Side-chain changes in an antibody Fv modelled against a bacterial rhodanese domain-containing protein

A binder at this site must accommodate opposite charges at close quarters. The target, a bacterial rhodanese domain-containing protein, presents a helix carrying arginines and acidic residues, then an alanine and glycines that offer little beyond backbone. The charged groups need partners if water is displaced from them, while the small residues can only be reached by a close fit.

Target sequence: MVARKTIDELLAQARAGLVRVGPHEARDAIRGGALLIDIRSESQRAADGIVPDAIWFARNVLEWRCDPSCEARDDRVGGLERRLIVMCDAGYQSSLGAATLQQLGFASATDLVGGFQAWRAAGLQVAALVETSETR

Starting Fv sequence: VH: EVQLVQSGAEVKKPGESLRISCKGSGYTFSSYWTEWVRQMPGKGLEWMGDIYLSLGFLTYSPSFQGHVTISADKSISTAYLQWSSLKASDTAMYYCARPPTYGGPFFGYWGQGTLVTVSS VL: DIVMTQTPLSLPVTPGEPASISCKSSQSLPKYNGGKNVLTWYLQKPGQSPQLLIYWTSKRFSGVPDRFSGSGSGTDFTLKISRVEAEDVGVYYCQNFKNSIITFGQGTKLEIK

Predicted complex (target, then binder):
Amino acid sequence: MVARKTIDELLAQARAGLVRVGPHEARDAIRGGALLIDIRSESQRAADGIVPDAIWFARNVLEWRCDPSCEARDDRVGGLERRLIVMCDAGYQSSLGAATLQQLGFASATDLVGGFQAWRAAGLQVAALVETSETR
Amino acid sequence: EVQLVQSGAEVKKPGESLRISCKGSGYTFSSYWTEWVRQMPGKGLEWMGDIYLSLGFLTYSPSFQGHVTISADKSISTAYLQWSSLKASDTAMYYCARPPTYGGPFFGYWGQGTLVTVSS
Amino acid sequence: DIVMTQTPLSLPVTPGEPASISCKSSQSLPKYNGGKNVLTWYLQKPGQSPQLLIYWTSKRFSGVPDRFSGSGSGTDFTLKISRVEAEDVGVYYCQNFKNSIITFGQGTKLEIK
């Protein structure tokens, strides 16, 4: 029998292995070569806008778009040494996603504390979703 | 071809204002950092600050905060460095630069430099 | 604020011999893109704009001869030239990036004896 965990326990477990970053730390990491991955839904992006230099993988495909063994892998992800910063809307789903990316070998994978909402609240640039080449 | 072309040399007097320019071509200007670097006569390189329009970043070195203004005009792919009141100590070569890729705080392409001379 | 200290400040070298330049930072430099510190080397030849040599500690920029190599981690970084040539004359700068701030070392003037 597998012992049950609450979602709060799963989040705590995921976050124990992450060196999470706030919006300004993420800015510096992106400039240093890290990749910001927006995992929000298409409707959230349409409603609230995007971070212009982030790439988009919807949460439900994140792992397949990143895993080096997958045919669906996006080459922009780079090698396993690259720092991937996962951004959801409020900084919850992204912690689970980042922990899974570490299991795939992305040892530096982490997520953005407070998600897109914290990024925007910090006064960092966003743009409207008017031109898209993103795939799910 | 990526190019950074800076405005010509300037001879000014103390107290005068000045704006020098750096025009980027051969790339999407707003998608790259533009850096400003000072080199005083016979001295080393000093980072002054930078601008990145796509994410709205504007950063000044603590040494230059409040002494210069960095700005840009996306419509003509041009970055600016501006003084409201020049001092003799502003006499230097000024370079603009950008990284070779979208990311990275390393300067792969450099302008030719703008010599600014401030003397009475 | 990080202080970048280069040694030596002046480096006279006989052509064909190796040269080594040290760059030490006052704080450990970050690895913002995973595995490598963000530490950069430039050469400024007389009368020219600076040119990029090495980035991410050890990666040579396009067109840089393989006699140039970079190494180090944390606070201690080194640029090596395996065999100095006359065209290598100039001032070498290291450069960091941390907490949104870029800082150069004070420079090392390499000259031929």

Residues are numbered sequentially along each chain, not by an antibody convention. All structures and binding outcomes here are computed, and none has been measured. Each candidate is built on and compared with the template, the best design so far.

In the starting model, target Arg31 forms salt bridges with heavy-chain Glu35 and Asp50, lies against heavy-chain Trp33 and light-chain Phe97, and shares a backbone hydrogen bond with heavy-chain Gly104. Target Asp28 hydrogen-bonds to light-chain Ser100.

The first candidate combines heavy-chain G103A and light-chain I102F, in the CDR3 loops. Both original residues only graze target Arg31. With these changes, the binder is predicted to bind much less tightly. No reliable pose emerges, so the contacts cannot explain the loss, and the template stands.

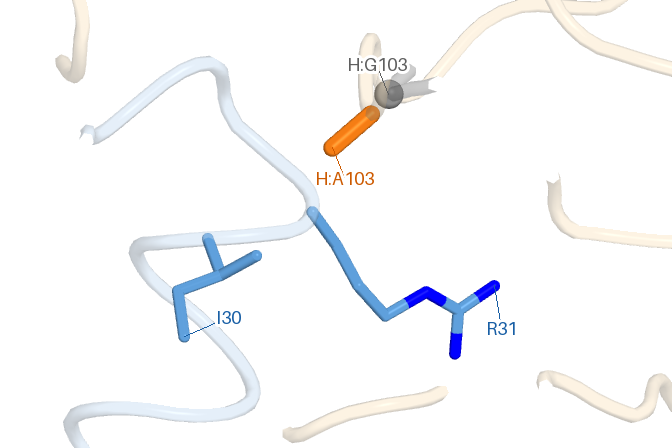
Heavy-chain G103A near target Ile30 and Arg31, with the old side chain gray, the new one orange and target residues blue. Each close-up shows one of several predicted models, with close polar atoms joined by dashes; the text counts only contacts that most of the models share.

The next candidate adds heavy-chain L55Q to the same pair, heavy-chain G103A and light-chain I102F. Leu55, in CDR-H2, rests against target Pro52 and Asp53. The predicted effect is a looser hold, and the candidate is set aside. Its placement is again uncertain, although the smaller loss suggests that glutamine helps in this background.

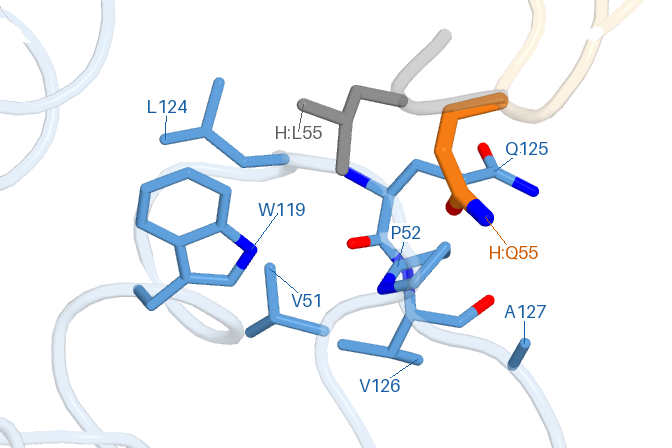
Heavy-chain L55Q, overlaid on the template's pose, near target Pro52, Leu124 and Gln125.

Heavy-chain T59D is then paired with light-chain Y32L. Thr59 hydrogen-bonds to target Arg27, while Tyr32, in CDR-L1, covers target Asp28 and Ala29. This variant's computed grip is looser than the template's, and neither change is kept. The model settles on no clear arrangement. Aspartate could in principle pair with the arginine, but any benefit may be outweighed by losing the broad tyrosine ring from the helix.

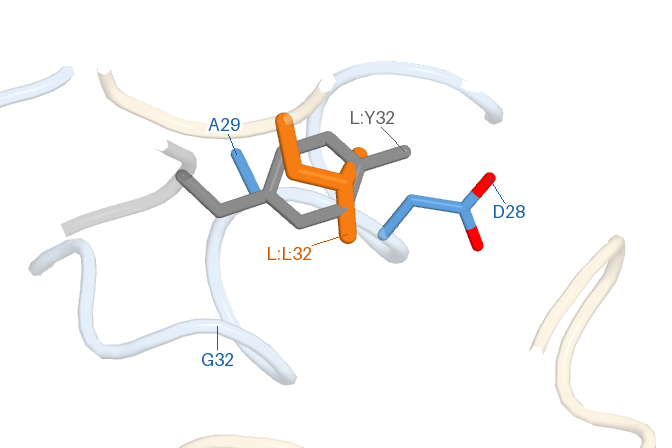
Light-chain Y32L beside target Asp28, Ala29 and Gly32.

Heavy-chain T59L comes with light-chain F97H, altering the threonine bonded to target Arg27 and the CDR-L3 phenylalanine lying against target Asp28 and Arg31. Modelled with the target, the variant is a much weaker binder and is dropped. It has no dependable pose. Leucine cannot supply the threonine's hydrogen bond, and histidine is smaller and more polar than phenylalanine, so either could be responsible.

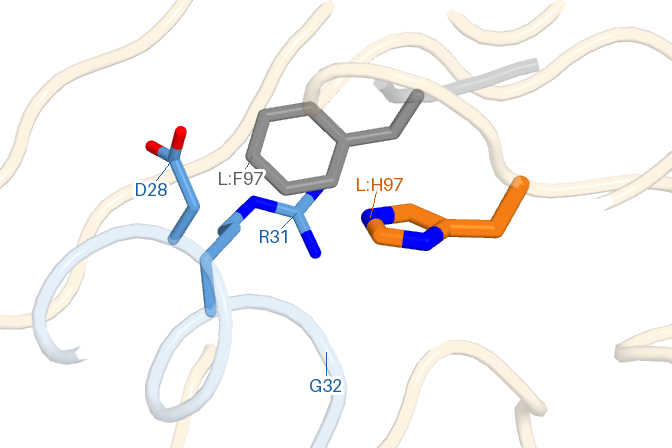
Light-chain F97H beside target Asp28, Arg31 and Gly32.

Another candidate joins heavy-chain L55Q and P105I. Leu55 contacts target Pro52 and Asp53, and Pro105, in CDR-H3, only brushes target Arg31 and Gly32. With this pair, the binder is expected to bind more tightly, and it becomes the template. Gln55 now lies against target Gln125 and Ile105 against target Arg31, although heavy-chain Gly104 loses its backbone bond to that arginine. Glutamine plausibly suits the partly polar edge of the site, and isoleucine may cover the arginine's hydrocarbon stem better than proline does. Their contributions are not separated here.

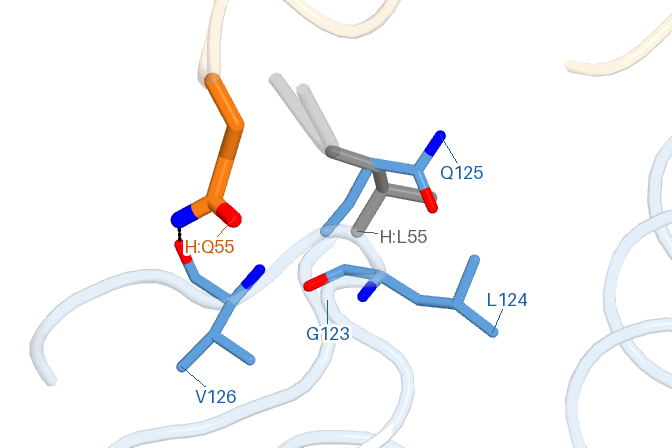
Heavy-chain L55Q, with the earlier binder overlaid on the new pose, near target Gly123, Leu124, Gln125 and Val126.

On this template, heavy-chain F57G is combined with heavy-chain G103A. Phe57 leans on target Arg27 and Leu124, while Gly103 skims target Ile30, Arg31 and Gly32. The predicted hold is much looser, so the template is unchanged. No trustworthy pose is obtained. Removing the ring may cost packing that an extra methyl group elsewhere does not replace.

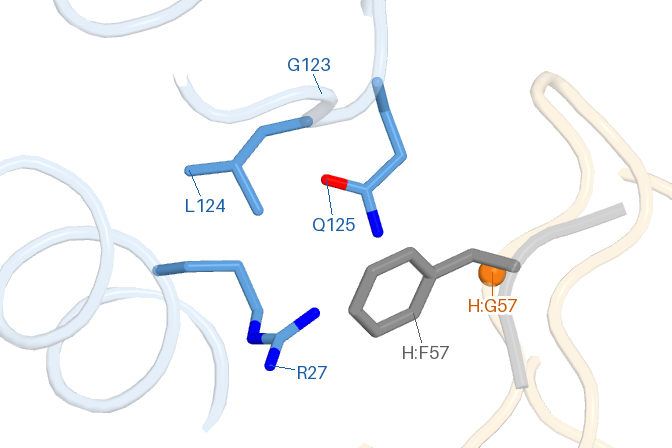
Heavy-chain F57G, overlaid on the template's pose, near target Arg27, Gly123, Leu124 and Gln125.

The following candidate carries heavy-chain F57G and G103A together with light-chain I102F. The heavy-chain residues start from the contacts just described, and Ile102 has no persistent contact with the target. The variant's computed grip is tighter, and all three changes pass into the template. Phe102 lies against target Arg31, whereas Gly57 and Ala103 touch the target only lightly. Heavy-chain Gly104 gains a hydrogen bond from its backbone to target Arg31, and heavy-chain Ile105 reaches target Gly32. Light-chain Tyr32 loses contact with that glycine, and light-chain Asn33 loses a backbone bond to target Arg83.

Only I102F distinguishes this candidate from the preceding one, so it accounts for the difference between them, probably by setting an aromatic face against the arginine. It also appears in the first two candidates, however, so its predicted benefit seems to depend on the surrounding loops.

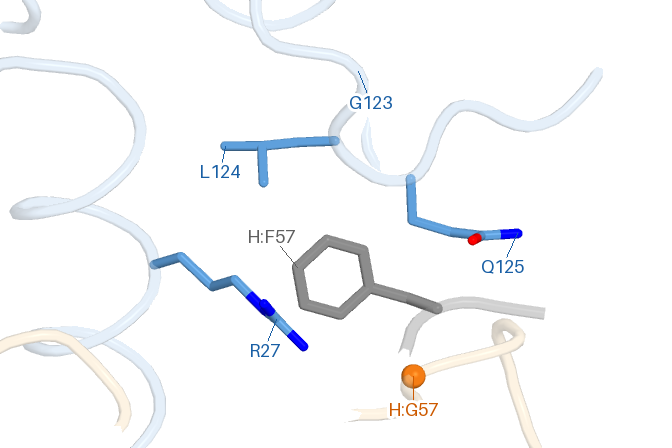
Heavy-chain F57G near target Arg27, Gly123, Leu124 and Gln125.

Light-chain K36N and N99D are tested next. Lys36 makes no lasting target contact, and Asn99 hydrogen-bonds through its backbone to target Asp28. In the model this variant is about as strong a binder as the template, which is retained. Asn36 stays clear of the target and Asp99 only grazes Asp28, while light-chain Tyr32 and Asn33 recover their contacts with target Gly32 and Arg83. These small gains and losses may cancel.

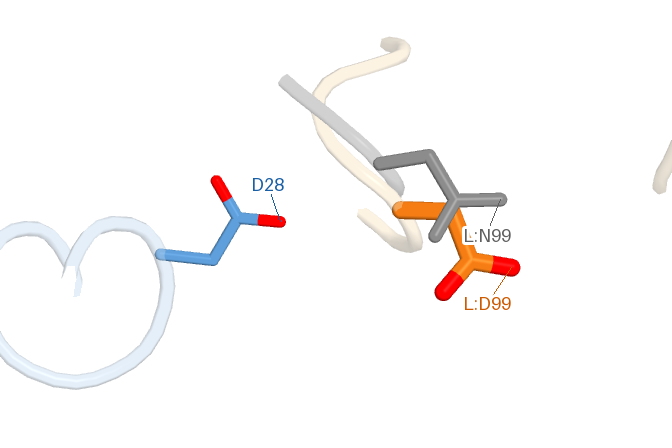
Light-chain N99D beside target Asp28.

Light-chain N99D is also paired with heavy-chain F106Y. Asn99 has its backbone bond to target Asp28, and Phe106 has no regular contact with the target. With these changes, the binder is predicted to bind about as tightly, and neither is adopted. Tyr106 does not engage the target, Asp99 again only brushes Asp28, and heavy-chain Gln55 gives up a contact with target Pro52 that it has in the current template. The two N99D candidates suggest that the bond at light-chain position 99 matters little.

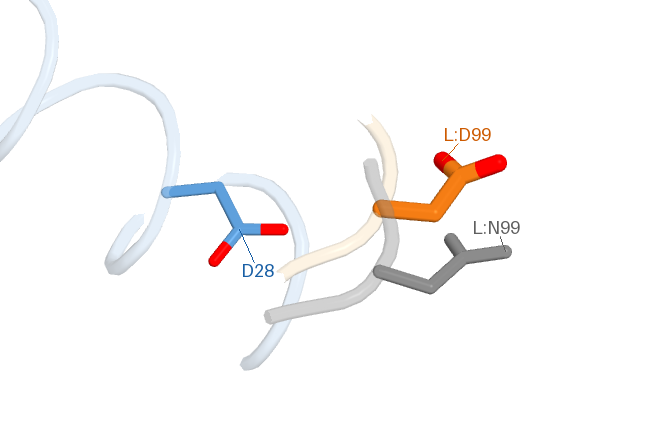
Light-chain N99D, from the candidate with heavy-chain F106Y, beside target Asp28.

A further candidate combines heavy-chain W33A and A103L with light-chain S100D. Trp33, in CDR-H1, lies against target Arg31, and Ala103 lightly touches target Arg31, Gly32 and Gly33. Ser100 bonds to target Asp28 through both side chain and backbone. The expected effect is a much looser hold, and the candidate is discarded. No pose can be assigned with confidence. Stripping the indole from the arginine and placing a carboxylate beside an aspartate are both plausible causes, and the leucine's role cannot be judged.

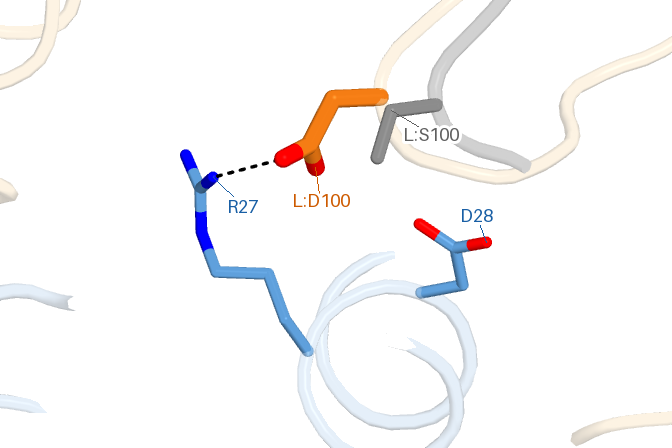
Light-chain S100D beside target Arg27 and Asp28.

Heavy-chain L58F is tried with light-chain Y32F and F97Y. Leu58 scarcely reaches target Arg27, Tyr32 covers target Asp28 and Ala29, and Phe97 meets target Asp28 and Arg31. The variant's predicted grip is far looser, so the template stays. Its position on the target is unresolved. The light-chain changes merely remove one hydroxyl and add another, but either could matter where a ring fits closely against charged residues.

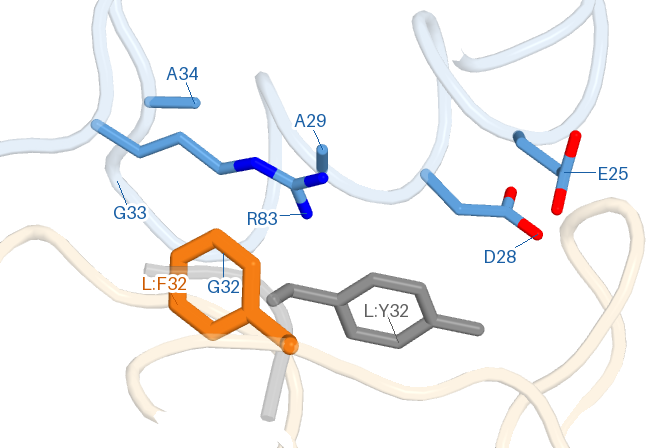
Light-chain Y32F near target Glu25, Asp28, Ala29, Gly32 and Arg83.

Heavy-chain L58I accompanies light-chain F97Y and S100G. These replace the leucine at the fringe of target Arg27, the phenylalanine against target Asp28 and Arg31, and the serine bonded to target Asp28. Modelled in the complex, the variant is a far weaker binder and is not carried forward. It too lacks a reliable pose. Glycine removes the serine's hydroxyl, and tyrosine may fit poorly at position 97, though neither effect is isolated.

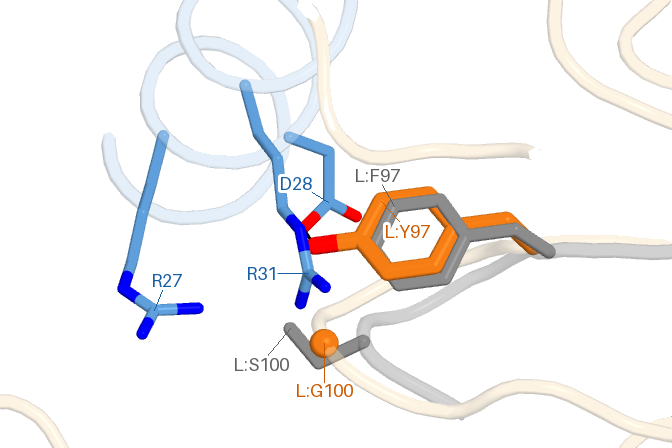
Light-chain F97Y and S100G beside target Arg27, Asp28 and Arg31.

Heavy-chain A103V and I105V both fall in CDR-H3. Ala103 skims target Arg31, Gly32 and Gly33, while Ile105 rests on target Arg31 and Gly32. With the two valines, the binder is predicted to bind more tightly, and this becomes the template. Val103 now sits against target Gly32, and Val105 keeps the isoleucine's contacts. Enlarging one side chain while trimming the other may fit the loop better to the helix end, where glycine leaves the backbone exposed.

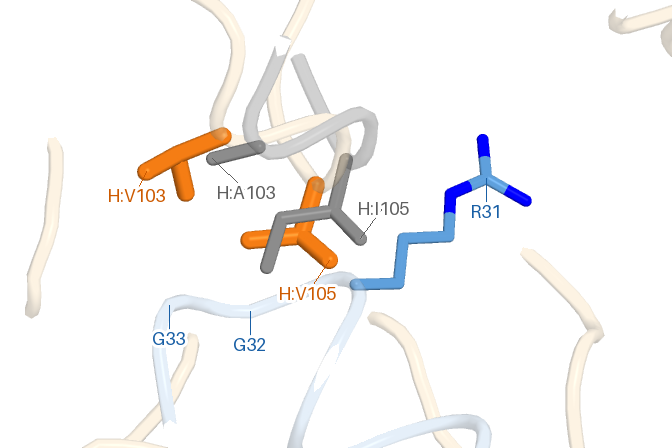
Heavy-chain A103V and I105V beside target Arg31, Gly32 and Gly33.

Light-chain G34L, W56Q and F102E are then introduced together. Gly34 grazes target Glu81, Arg83 and Ser108, Trp56 in CDR-L2 covers target Gly32, and Phe102 lies against target Arg31. The computed hold is much looser, and the template is kept. No convincing pose is found. Two aromatic surfaces are lost, and glutamate may be a poor substitute beside an arginine that already has acidic partners. The leucine could also contribute.

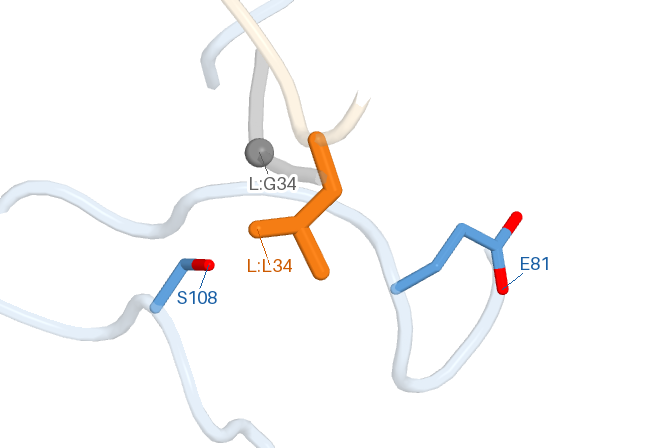
Light-chain G34L near target Glu81 and Ser108.

Light-chain Y32F and G34L alter CDR-L1 alone, where Tyr32 covers target Asp28 and Ala29 and Gly34 lightly meets target Glu81, Arg83 and Ser108. This variant's predicted grip is far looser, and it is rejected. Phe32 keeps the tyrosine's contacts and adds target Gly32, Leu34 lies against target Glu81, and light-chain Asn33 loses its contact with target Gly33. The added packing does not explain the outcome. Leucine may shield a carboxylate without offering it a partner, or the loop may need glycine's flexibility or tyrosine's hydroxyl.

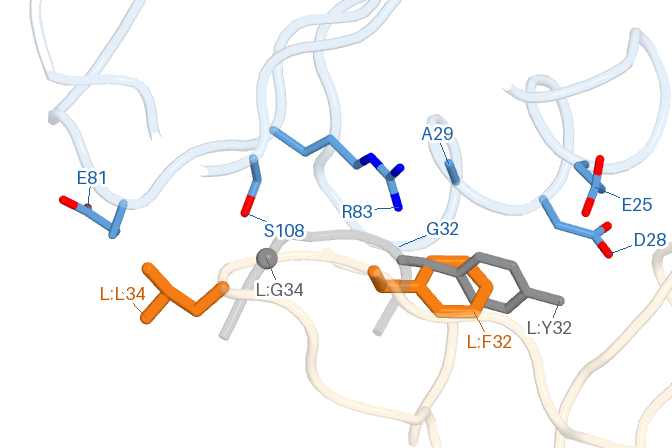
Light-chain Y32F and G34L near target Glu25, Asp28, Ala29, Gly32, Glu81, Arg83 and Ser108.

The best design overall is the template with the two valines. It differs from the start by heavy-chain L55Q, F57G, G103V and P105V and light-chain I102F. It is predicted to bind far more tightly than the starting Fv, with moderate confidence in the modelled interface.

Final Fv sequence: VH: EVQLVQSGAEVKKPGESLRISCKGSGYTFSSYWTEWVRQMPGKGLEWMGDIYLSQGGLTYSPSFQGHVTISADKSISTAYLQWSSLKASDTAMYYCARPPTYVGVFFGYWGQGTLVTVSS VL: DIVMTQTPLSLPVTPGEPASISCKSSQSLPKYNGGKNVLTWYLQKPGQSPQLLIYWTSKRFSGVPDRFSGSGSGTDFTLKISRVEAEDVGVYYCQNFKNSIFTFGQGTKLEIK

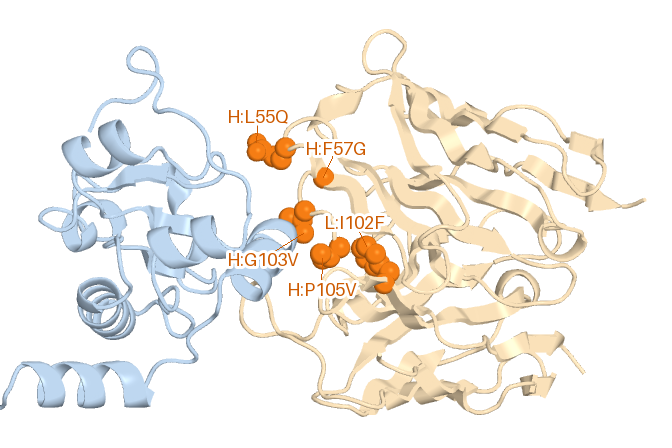
The whole final complex, with the target pale blue, the binder pale orange and side chains that differ from the start as orange spheres.

The predictions favor a binder built around target Arg31. Acidic side chains at heavy-chain positions 35 and 50 meet its charge, heavy-chain Gly104 bonds to it through the backbone, and heavy-chain Trp33 and light-chain Phe97 and Phe102 surround it with aromatic rings. Target Gly32 suits compact, branched hydrophobic residues at heavy-chain positions 103 and 105, alongside light-chain Trp56. Target Asp28 is served by the ring of light-chain Tyr32 and by a small hydroxyl residue, light-chain Ser100, which also bonds to target Arg27 in the final model. At the edge, a neutral polar residue fits heavy-chain position 55, where glutamine ends up against target Pro52 and hydrogen-bonded to target Asp53.

The predictions disfavor candidates that remove the rings around target Arg31, replace light-chain Tyr32, Phe97 or Ser100, or put leucine at light-chain position 34. Each of these changes is tested only alongside others, so the cautions apply most firmly to the combinations. Since one change can accompany both a predicted loss and a predicted gain, each is best judged together with its neighbours.